Side-chain swaps in a minibinder against a Nesterenkonia methyltransferase

The starting design is a 93-residue minibinder that lays its β-sheet across a helical surface of a class I SAM-dependent methyltransferase from Nesterenkonia. All structures and outcomes here are computed predictions, not laboratory measurements.

Target sequence: MGADREPLAEADRISADWLSLREAADAAARESTRAAVAALVAEAAPRTVVDVGCGTGAGGRWLLPLLEGDERWILLDHDSELLASTAHRLAERGARGPVETRQADVGDLDEVLASAGPGTLTIASALLDLLTPAQIRRLLEAVGRHQVPLLVALTVTGGMDPSPRHPDDELVSSAFNRHQQRGGRCGPRAAEVLLSAADDLRLPTQTWETPWQLGPQDTALLGQLVRDRAEVAEEQLTAEQDGDAVARVRRWREERLAQRAHGTLHLEIGHLDVLVGRAGLEPATKRL

Starting design: MLSEEEFKELAEKLLDALLERFDNITIYSGDSFLVIELFSDEDPEEVVELVREIFRKEGPPLKVKLIPVNENRAYIIIRRFGNSKVYEVEERR

Modelled complex:
């Protein structure tokens, strides 16, 4: 490594603010899965939880109320500052068991699972779009080899569905999605890649659509999403030398920010949650 | 400690009582657990009372956990056994 590889530290600080801003929307999107995940936890009775790419720990905190509370935790992230903060916040939320942190990536998961032992539940939240197809396959090979369930949450599907409609919605969405695939990352293909690899490895899956469904009460997140989507789309279109499209994205941004300010902007962002390595659970349901 | 058969018999009675009493309810069941999801306006304490009635207060240990949720949902988890033998009820939120 050269003299300094601190791009991760800077990205992680921006990511920490971003992860905090989105945590409530993440939890709301996943709530449709909570009963099924509670059933998974009750049946599996895990003694160890491994959180891959734990970030600020939102995925673990979402899961924690469903657990006994005395489980061992192994938190994996490449950002050591996030790991320390996340371990502390998990304990504050009532995690009573040992918490181990390890600066690691998905390539280390096989070794981690070997040491975690039987009765492990593996989780990964908002991670897979950042991974290459090879890394997703390696993740699945590790959980398959050790015969542990994997709960993957909030994997983007590439869908962006604003209301009211705007003629440049697709321009922004497609440019954003192309940008997210730079460097070989799956980006919007992550859910597809995960499911295809699971099928190849003969790992059973169960899926839930878990979109963010944002409205006027989500003012801060809507603003950040509009600005980020526009910024990323502008960068992509600039690299493609399409100056007319850049100008259209800038107008889209201003119009969407105005709609946010007037309380008329709604935005759905597509996500998928996937349980890997267990047969699905079916409810007995009574609803109006 | 309840056997799987005994648990399933009592869980079936609880399921019948819940379905008669509550309109918005989702239930997952297995040989050793129940998960009960209640939606807005349903009172989770009524479910806890039914659990106590059906599983008899003097019965083998169960874990009964009421999980706080957002303003629209509450969860009750019942497990046949564990190392600790405490009926636990946590308030939503």
């Amino acid at each position: 490594m050269g003299a300094d590889r601190e791009p991760l530290a800077e990205a992680d600080r921006i990511s920490a603010d971003w992860l905090s801003l989105r945590e409530a929307a993440d939890a709301a999107a996943r709530e449709s899965t909570r009963a099924a995940v509670a059933a998974l936890v009750a049946e599996a009775a895990p003694r160890t939880v491994v959180d891959v790419g734990c970030g600020t720990g939102a995925g673990g905190r979402w899961l924690l109320p469903l657990l006994e509370g005395d489980e061992r935790w192994i938190l994996l992230d490449h950002d050591s500052e996030l790991l320390a903060s996340t371990a502390h916040r998990l304990a504050e939320r009532g995690a009573r068991g040992p918490v181990e942190t390890r600066q690691a990536d998905v390539g280390d998961l096989d070794e981690v699972l070997a040491s975690a032992g039987p009765g492990t539940l593996t989780i990964a939240s908002a991670l897979l779009d950042l991974l290459t197809p090879a890394q997703i396959r390696r993740l699945l090979e590790a959980v398959g080899r050790h015969q542990v369930p994997l709960l993957v949450a909030l994997t983007v599907t590439g869908g962006m569905d604003p209301s009211p409609r705007h003629p440049d919605d697709e321009l922004v969405s497609s440019a954003f999605n192309r940008h997210q695939q730079r460097g070989g990352r799956c980006g919007p293909r992550a859910a597809e890649v995960l499911l295809s690899a699971a099928d190849d490895l003969r790992l059973p899956t169960q899926t839930w659509e878990t979109p963010w469904q944002l409205g006027p009460q989500d003012t801060a997140l809507l603003g950040q999403l509009v600005r980020d989507r526009a910024e990323v789309a502008e960068e992509q279109l600039t690299a493609e030398q399409d100056g007319d499209a850049v100008a259209r994205v800038r107008r889209w941004r201003e119009e969407r920010l105005a709609q946010r300010a007037h309380g008329t902007l709604h935005l759905e962002i597509g996500h998928l949650d996937v349980l890997v390595g267990r047969a699905g659970l079916e409810p007995a349901t009574k609803r109006l | 400690m309840l056997s799987e058969e005994e648990f399933k018999e009592l869980a079936e009675k609880l399921l019948d009582a819940l379905l008669e009493r509550f309109d918005n309810i989702t239930i997952y069941s297995g040989d050793s657990f129940l998960v009960i999801e209640l939606f807005s306006d349903e009172d989770p304490e009524e479910v806890v009372e039914l659990v106590r009635e059906i599983f008899r207060k003097e019965g083998p240990p169960l874990k009964v956990k009421l999980i706080p949720v957002n303003e629209n949902r509450a969860y009750i988890i019942i497990r046949r056994f564990g190392n600790s033998k405490v009926y636990e009820v946590e308030e939503r939120r």

Binder Tyr28 sits between target Ala35, Ala36 and Ala39 and the target loop from Leu281 to Pro283, while binder Ile27 pairs its backbone with target Ala284. Binder Phe33, Val35, Glu37, Arg73 and Tyr75 cover the target's helical stretch from Glu31 to Glu43. Nearby, binder Ile67 touches target Pro65 and Leu66, and binder Lys63 and Arg79 form salt bridges with target Glu68. Each candidate is made by swapping binder residues in the reference, the best design so far, and is compared with it.

(1) Y28W is predicted to improve binding. On the first strand, Trp28 meets the same target residues as the tyrosine: Ala35, Ala36, Ala39, Leu281, Glu282 and Pro283. Alanines leave room for a broad ring, and the larger indole probably fills that room more completely. Elsewhere, binder Val69 and Tyr75 gain contacts with target Glu31, and binder Ile77 reaches target Ala38. This candidate becomes the reference.

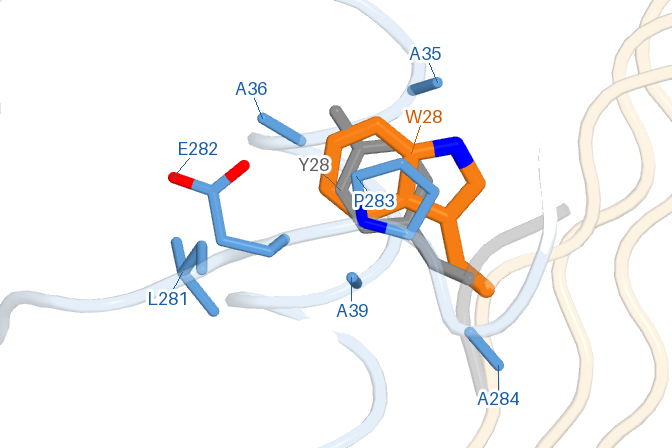
Y28W, with the old side chain gray, the new one orange and the target residues, including Ala35, Ala39 and Pro283, blue. Dashes in these pictures mark polar contacts in a single prediction; the discussion ignores those that don't recur across predictions.

(2) With Y75K, the modelled interaction gets much weaker. Binder Tyr75, on the fourth strand, hydrogen-bonds to target Glu31 and lies against target Arg34 and Ala35, whereas the lysine variant cannot be placed reliably. A likely cause is the replacement of a packing ring with a flexible, positive side chain beside the target's positive arginine. The swap is dropped.

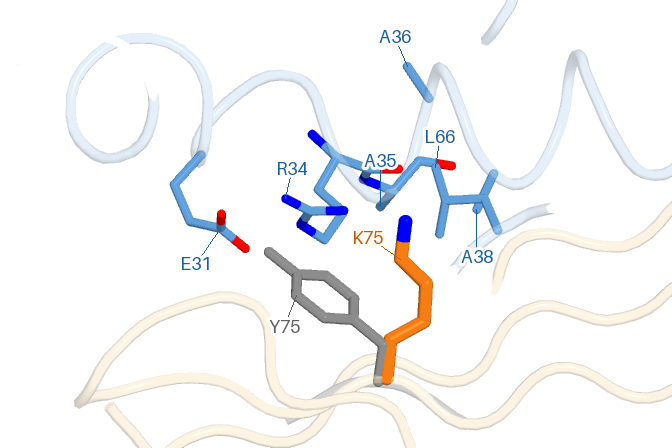
Y75K, overlaid on the earlier design's pose, near target Glu31, Arg34 and Ala35.

(3) L19E/E37I/F39M/R73H ranks far worse. In the reference, binder Leu19 and Phe39 touch target Arg287 and Leu288, respectively, binder Glu37 meets target Ala35, and binder Arg73 grazes target Glu31. The candidate has no dependable bound arrangement, so its contacts cannot show which swap is responsible. The reference stands.

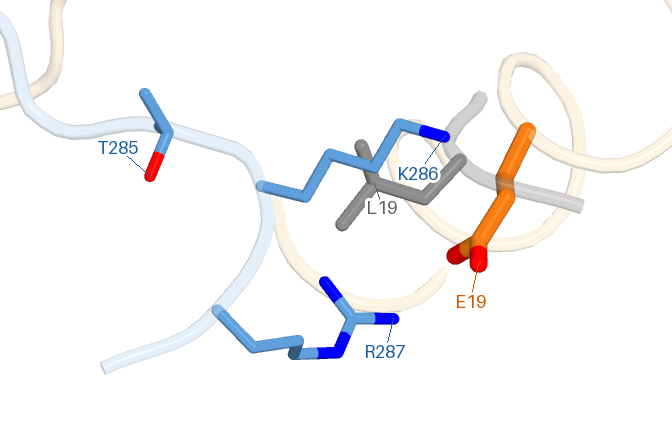
L19E beside target Thr285, Lys286 and Arg287.

(4) I67L/V69F/R73H/Y75L is favored by the calculation. On the binder's third strand, Leu67 keeps the contact with target Pro65, and Phe69 lies against target Arg34, whereas the valine met Glu31. On the fourth, His73 hydrogen-bonds to target Glu31, which the arginine only brushed. Binder Leu75 gives up the tyrosine's hydrogen bonds but still covers target Arg34 and Ala35. The histidine may take over the polar role while leucine preserves the packing, although no swap is tested alone. All four are carried forward.

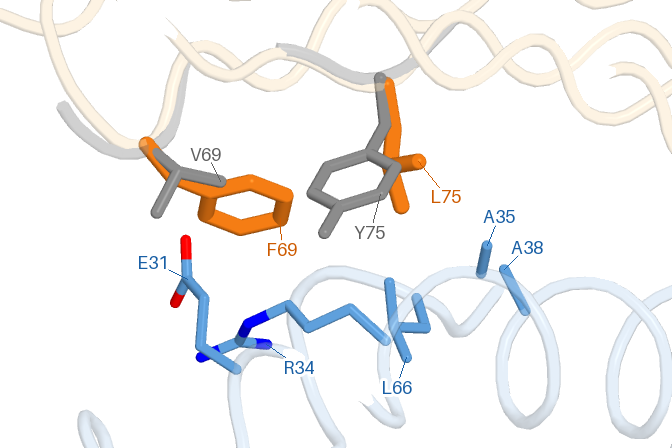
Y75L and V69F with target Glu31, Arg34, Ala35, Ala38 and Leu66.

(5) L15Y/N24P/I25M/R79D is predicted to bind much more weakly. Binder Asp79 puts a negative charge near target Glu68, where arginine made a salt bridge. At the target's C-terminal segment, binder Met25 lacks the backbone pairing that isoleucine had with Arg287. Binder Tyr15 only skims target Thr285, where leucine packed, position 24 stays marginal, and binder Leu19 and Thr26 lose contacts. Charge repulsion and a loosened strand edge could both contribute. None of the swaps is kept.

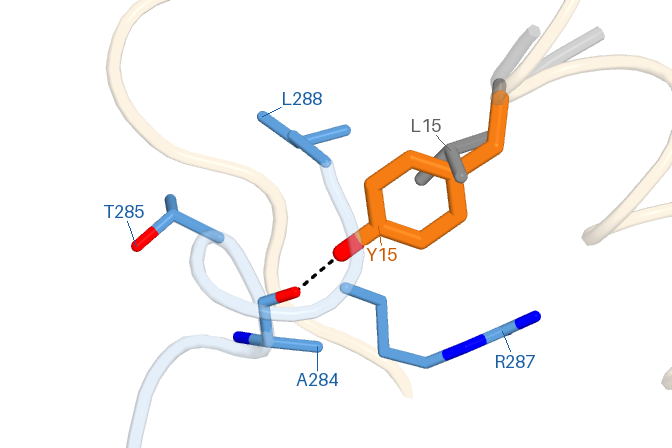
L15Y near target Ala284, Thr285, Arg287 and Leu288.

(6) The calculation strongly disfavors L19M/F33R/K65R/L75F. No trustworthy placement emerges, so any explanation rests on the old contacts. Binder Phe33, on the second strand, covers target Ala39, Ala42 and Glu43, and arginine may suit the alanines poorly despite the adjacent acid. Phenylalanine might also fit less well than binder Leu75 against target Arg34 and Ala35. These effects cannot be separated, and the reference is unchanged.

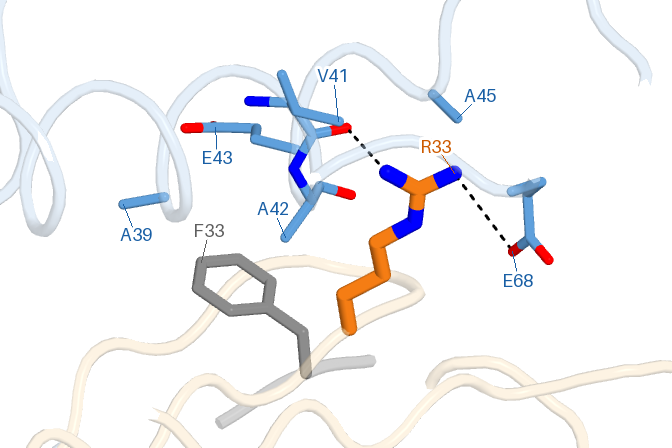
F33R with target residues including Ala39, Ala42 and Glu43.

(7) L15W/I27L/E37W/L75F is predicted to impair binding severely. The binder shifts, and its Phe75 meets target Arg34, Ala38 and Leu66, whereas leucine met Arg34 and Ala35. Binder Trp37 stays on target Ala35, but binder Trp15 makes only glancing contact. Backbone hydrogen bonds disappear between binder position 27 and target Thr285, and between binder Ile25 and target Arg287. The added bulk plausibly pushes the sheet out of position. The candidate is discarded.

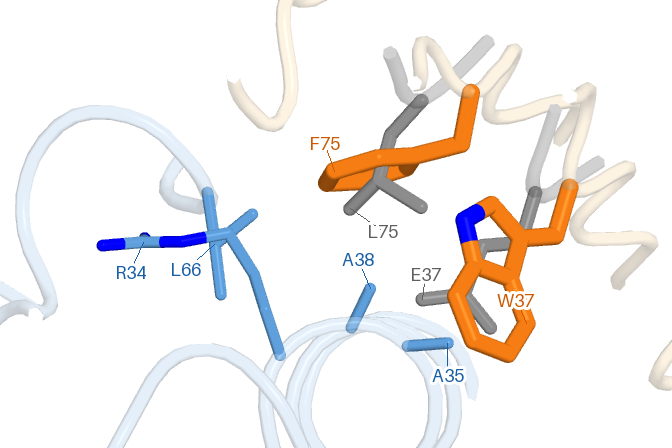
L75F and E37W with target Arg34, Ala35, Ala38 and Leu66.

(8) L19M alone ranks about the same as the reference. Leu19, in the binder's first helix, rests on target Thr285 and Arg287 and makes a backbone hydrogen bond to the latter, while methionine merely brushes Thr285. These contacts therefore seem dispensable, and this swap by itself is unlikely to explain candidate 6. Leucine is retained.

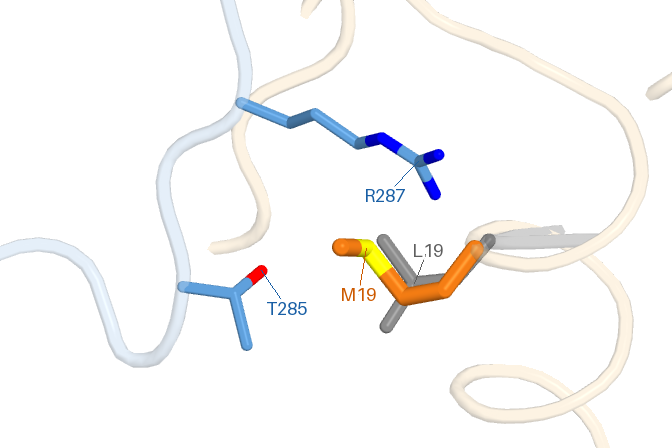
L19M beside target Thr285 and Arg287.

(9) With S40A/K65R/N70S/R79K, the modelled interaction gets stronger. Binder Arg65 keeps the lysine's hydrogen bond to the backbone of target Leu67, loses that to Pro65, and adds a salt bridge with target Glu68. Binder Lys79 still pairs with the same glutamate, though it no longer rests on target Ala42. Neither Ala40 nor Ser70 of the binder makes lasting contact. Better charge pairing is a reasonable explanation, but the swaps are not isolated. All four enter the reference.

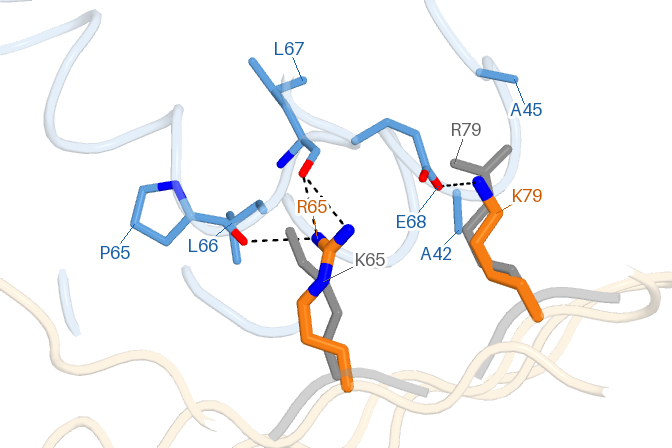
K65R and R79K with target residues including Ala42, Pro65, Leu67 and Glu68.

(10) R65S/F69L/L75H/R93K ranks much worse. Binder Ser65 lacks the arginine's links to target Leu67 and Glu68. Binder Leu69 loses target Arg34, binder His75 loses target Ala35, and position 93 remains outside the interface. The binder also moves, and its Ile25 no longer pairs with target Arg287. Losing a salt bridge together with nonpolar packing probably accounts for the decline. These swaps are not adopted.

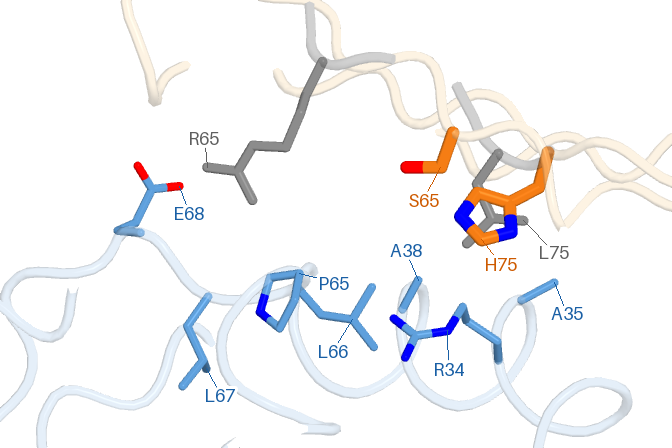
L75H and R65S with target residues including Arg34, Ala35, Leu67 and Glu68.

(11) E37A/F39H/L75G/E90R is heavily disfavored by the calculation. Binder Gly75 has no side chain to cover target Arg34 and Ala35, and binder Ala37 scarcely reaches that alanine. The binder's His39 and Arg90 make no persistent contact, and its Ile25 loses the backbone pairing. New contacts from binder Phe69 and Ser70 apparently fail to offset the thinner packing, and glycine may also destabilize the strand. The reference stays.

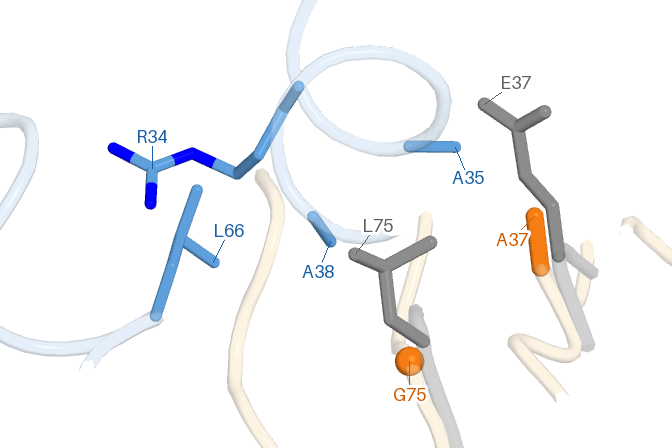
L75G and E37A with target Arg34, Ala35, Ala38 and Leu66.

(12) L2M leaves predicted binding essentially unchanged. The position lies in a loop at the binder's N-terminus, and neither side chain engages the target steadily, which fits a neutral result. The swap is not carried forward.

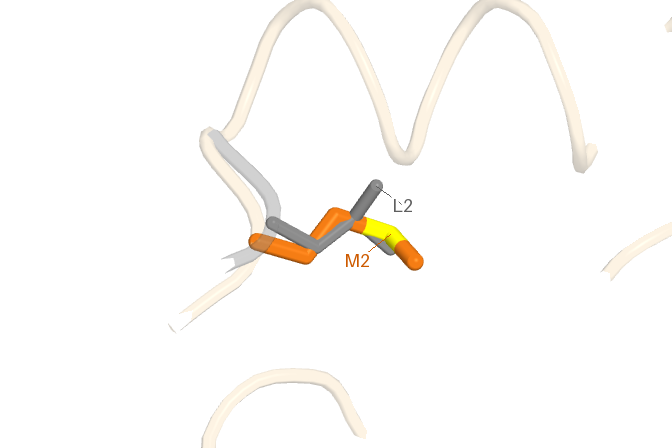
L2M, with no target residue near enough to be drawn.

(13) L19Y/E20L/F22W/F69L is predicted to bind more weakly. Binder Tyr19 lies on target Lys286 and Arg287, where leucine lay on Thr285 and Arg287, while binder Leu20 and Trp22 form no stable contacts. Binder Leu69 keeps target Arg34 but loses Glu31. Backbone pairing of binder Ile25 with target Arg287, and of binder Ile27 with target Thr285, is lost. Given candidate 8, this may matter more than the altered contacts at position 19. The reference is kept.

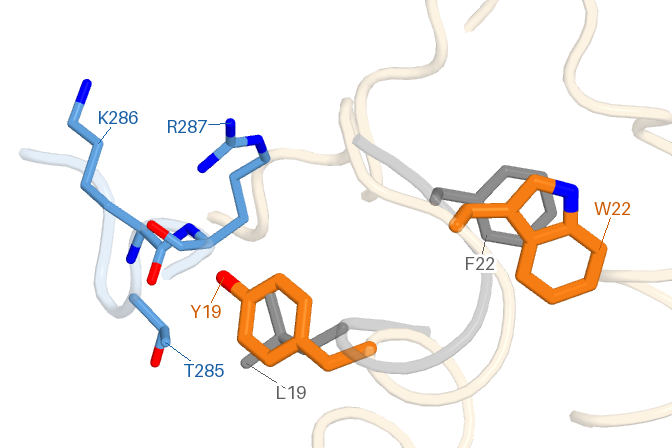
L19Y and F22W beside target Thr285, Lys286 and Arg287.

(14) For N24F/F33M/F39Y/R92K, the modelled interaction gets far weaker. Binder Met33 keeps the phenylalanine's target partners and adds Leu281, while binder positions 24, 39 and 92 make little or no contact before or after. Binder Leu19 moves from target Thr285 and Arg287 to Lys286, which now pairs with binder Ile25, and binder Asp31 approaches the like-charged target Glu43. A displaced target tail, repulsion or the loss of a flat ring could each contribute. The swaps are set aside.

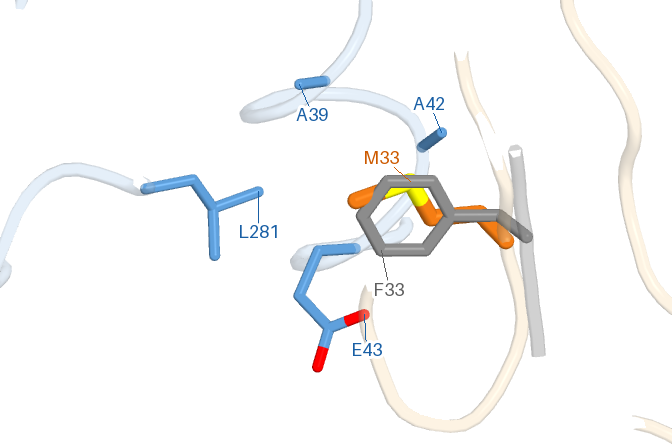
F33M with target Ala39, Ala42, Glu43 and Leu281.

(15) I27M/F33M/H73R/R92K ranks far worse than the reference. Binder Arg73 gains a salt bridge with target Glu31 but lacks the histidine's packing against Glu31 and Arg34. Binder Met27 pairs with target Ala284 but no longer with Thr285, and binder Leu19 again moves to target Lys286. F33M preserves its contacts yet is shared with candidate 14, which suggests, without proving, that the ring matters. The reference does not change.

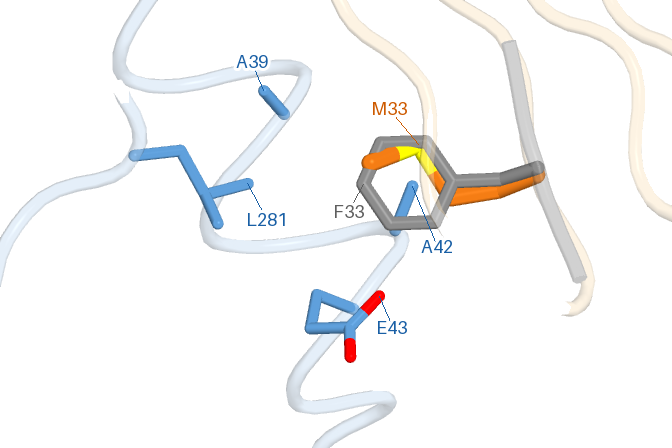
F33M beside target Ala39, Ala42, Glu43 and Leu281.

The best design overall is candidate 9, which carries Y28W/S40A/K65R/I67L/V69F/N70S/R73H/Y75L/R79K relative to the start. It ranks far better than the starting design, and its interface is predicted with confidence.

Final design: MLSEEEFKELAEKLLDALLERFDNITIWSGDSFLVIELFADEDPEEVVELVREIFRKEGPPLKVRLLPFSENHALIIIKRFGNSKVYEVEERR

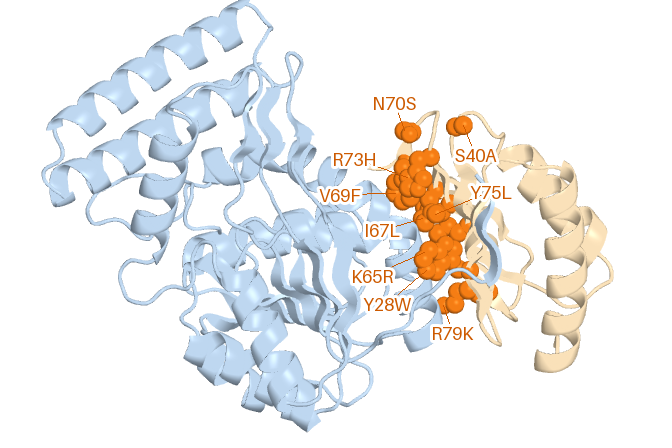
The final complex, with the target pale blue, the binder pale orange and side chains that differ from the start shown as orange spheres.

The predictions favor a sheet that covers the target's alanine-rich helical face with well-fitted nonpolar side chains. Tryptophan at binder position 28 is the only improvement shown in isolation, and it is accompanied by Phe33, Val35 and Leu75. Position 75 accommodates tyrosine or leucine, whereas lysine is disfavored on its own, and phenylalanine, histidine and glycine appear only in combinations that rank far worse. Grouped swaps support binder Phe69 and His73 against target Glu31 and Arg34, and the favored design places positive side chains at binder positions 63, 65 and 79 around target Glu68.

The predictions also favor keeping the backbone of binder residues 25 and 27 paired with the target segment from Ala284 to Arg287, a pairing that many lower-ranked candidates disturb. They argue against an acid near target Glu68, against replacing binder Phe33, and against stripping or crowding the side chains over target Ala35, although each of these cautions rests on swaps made together.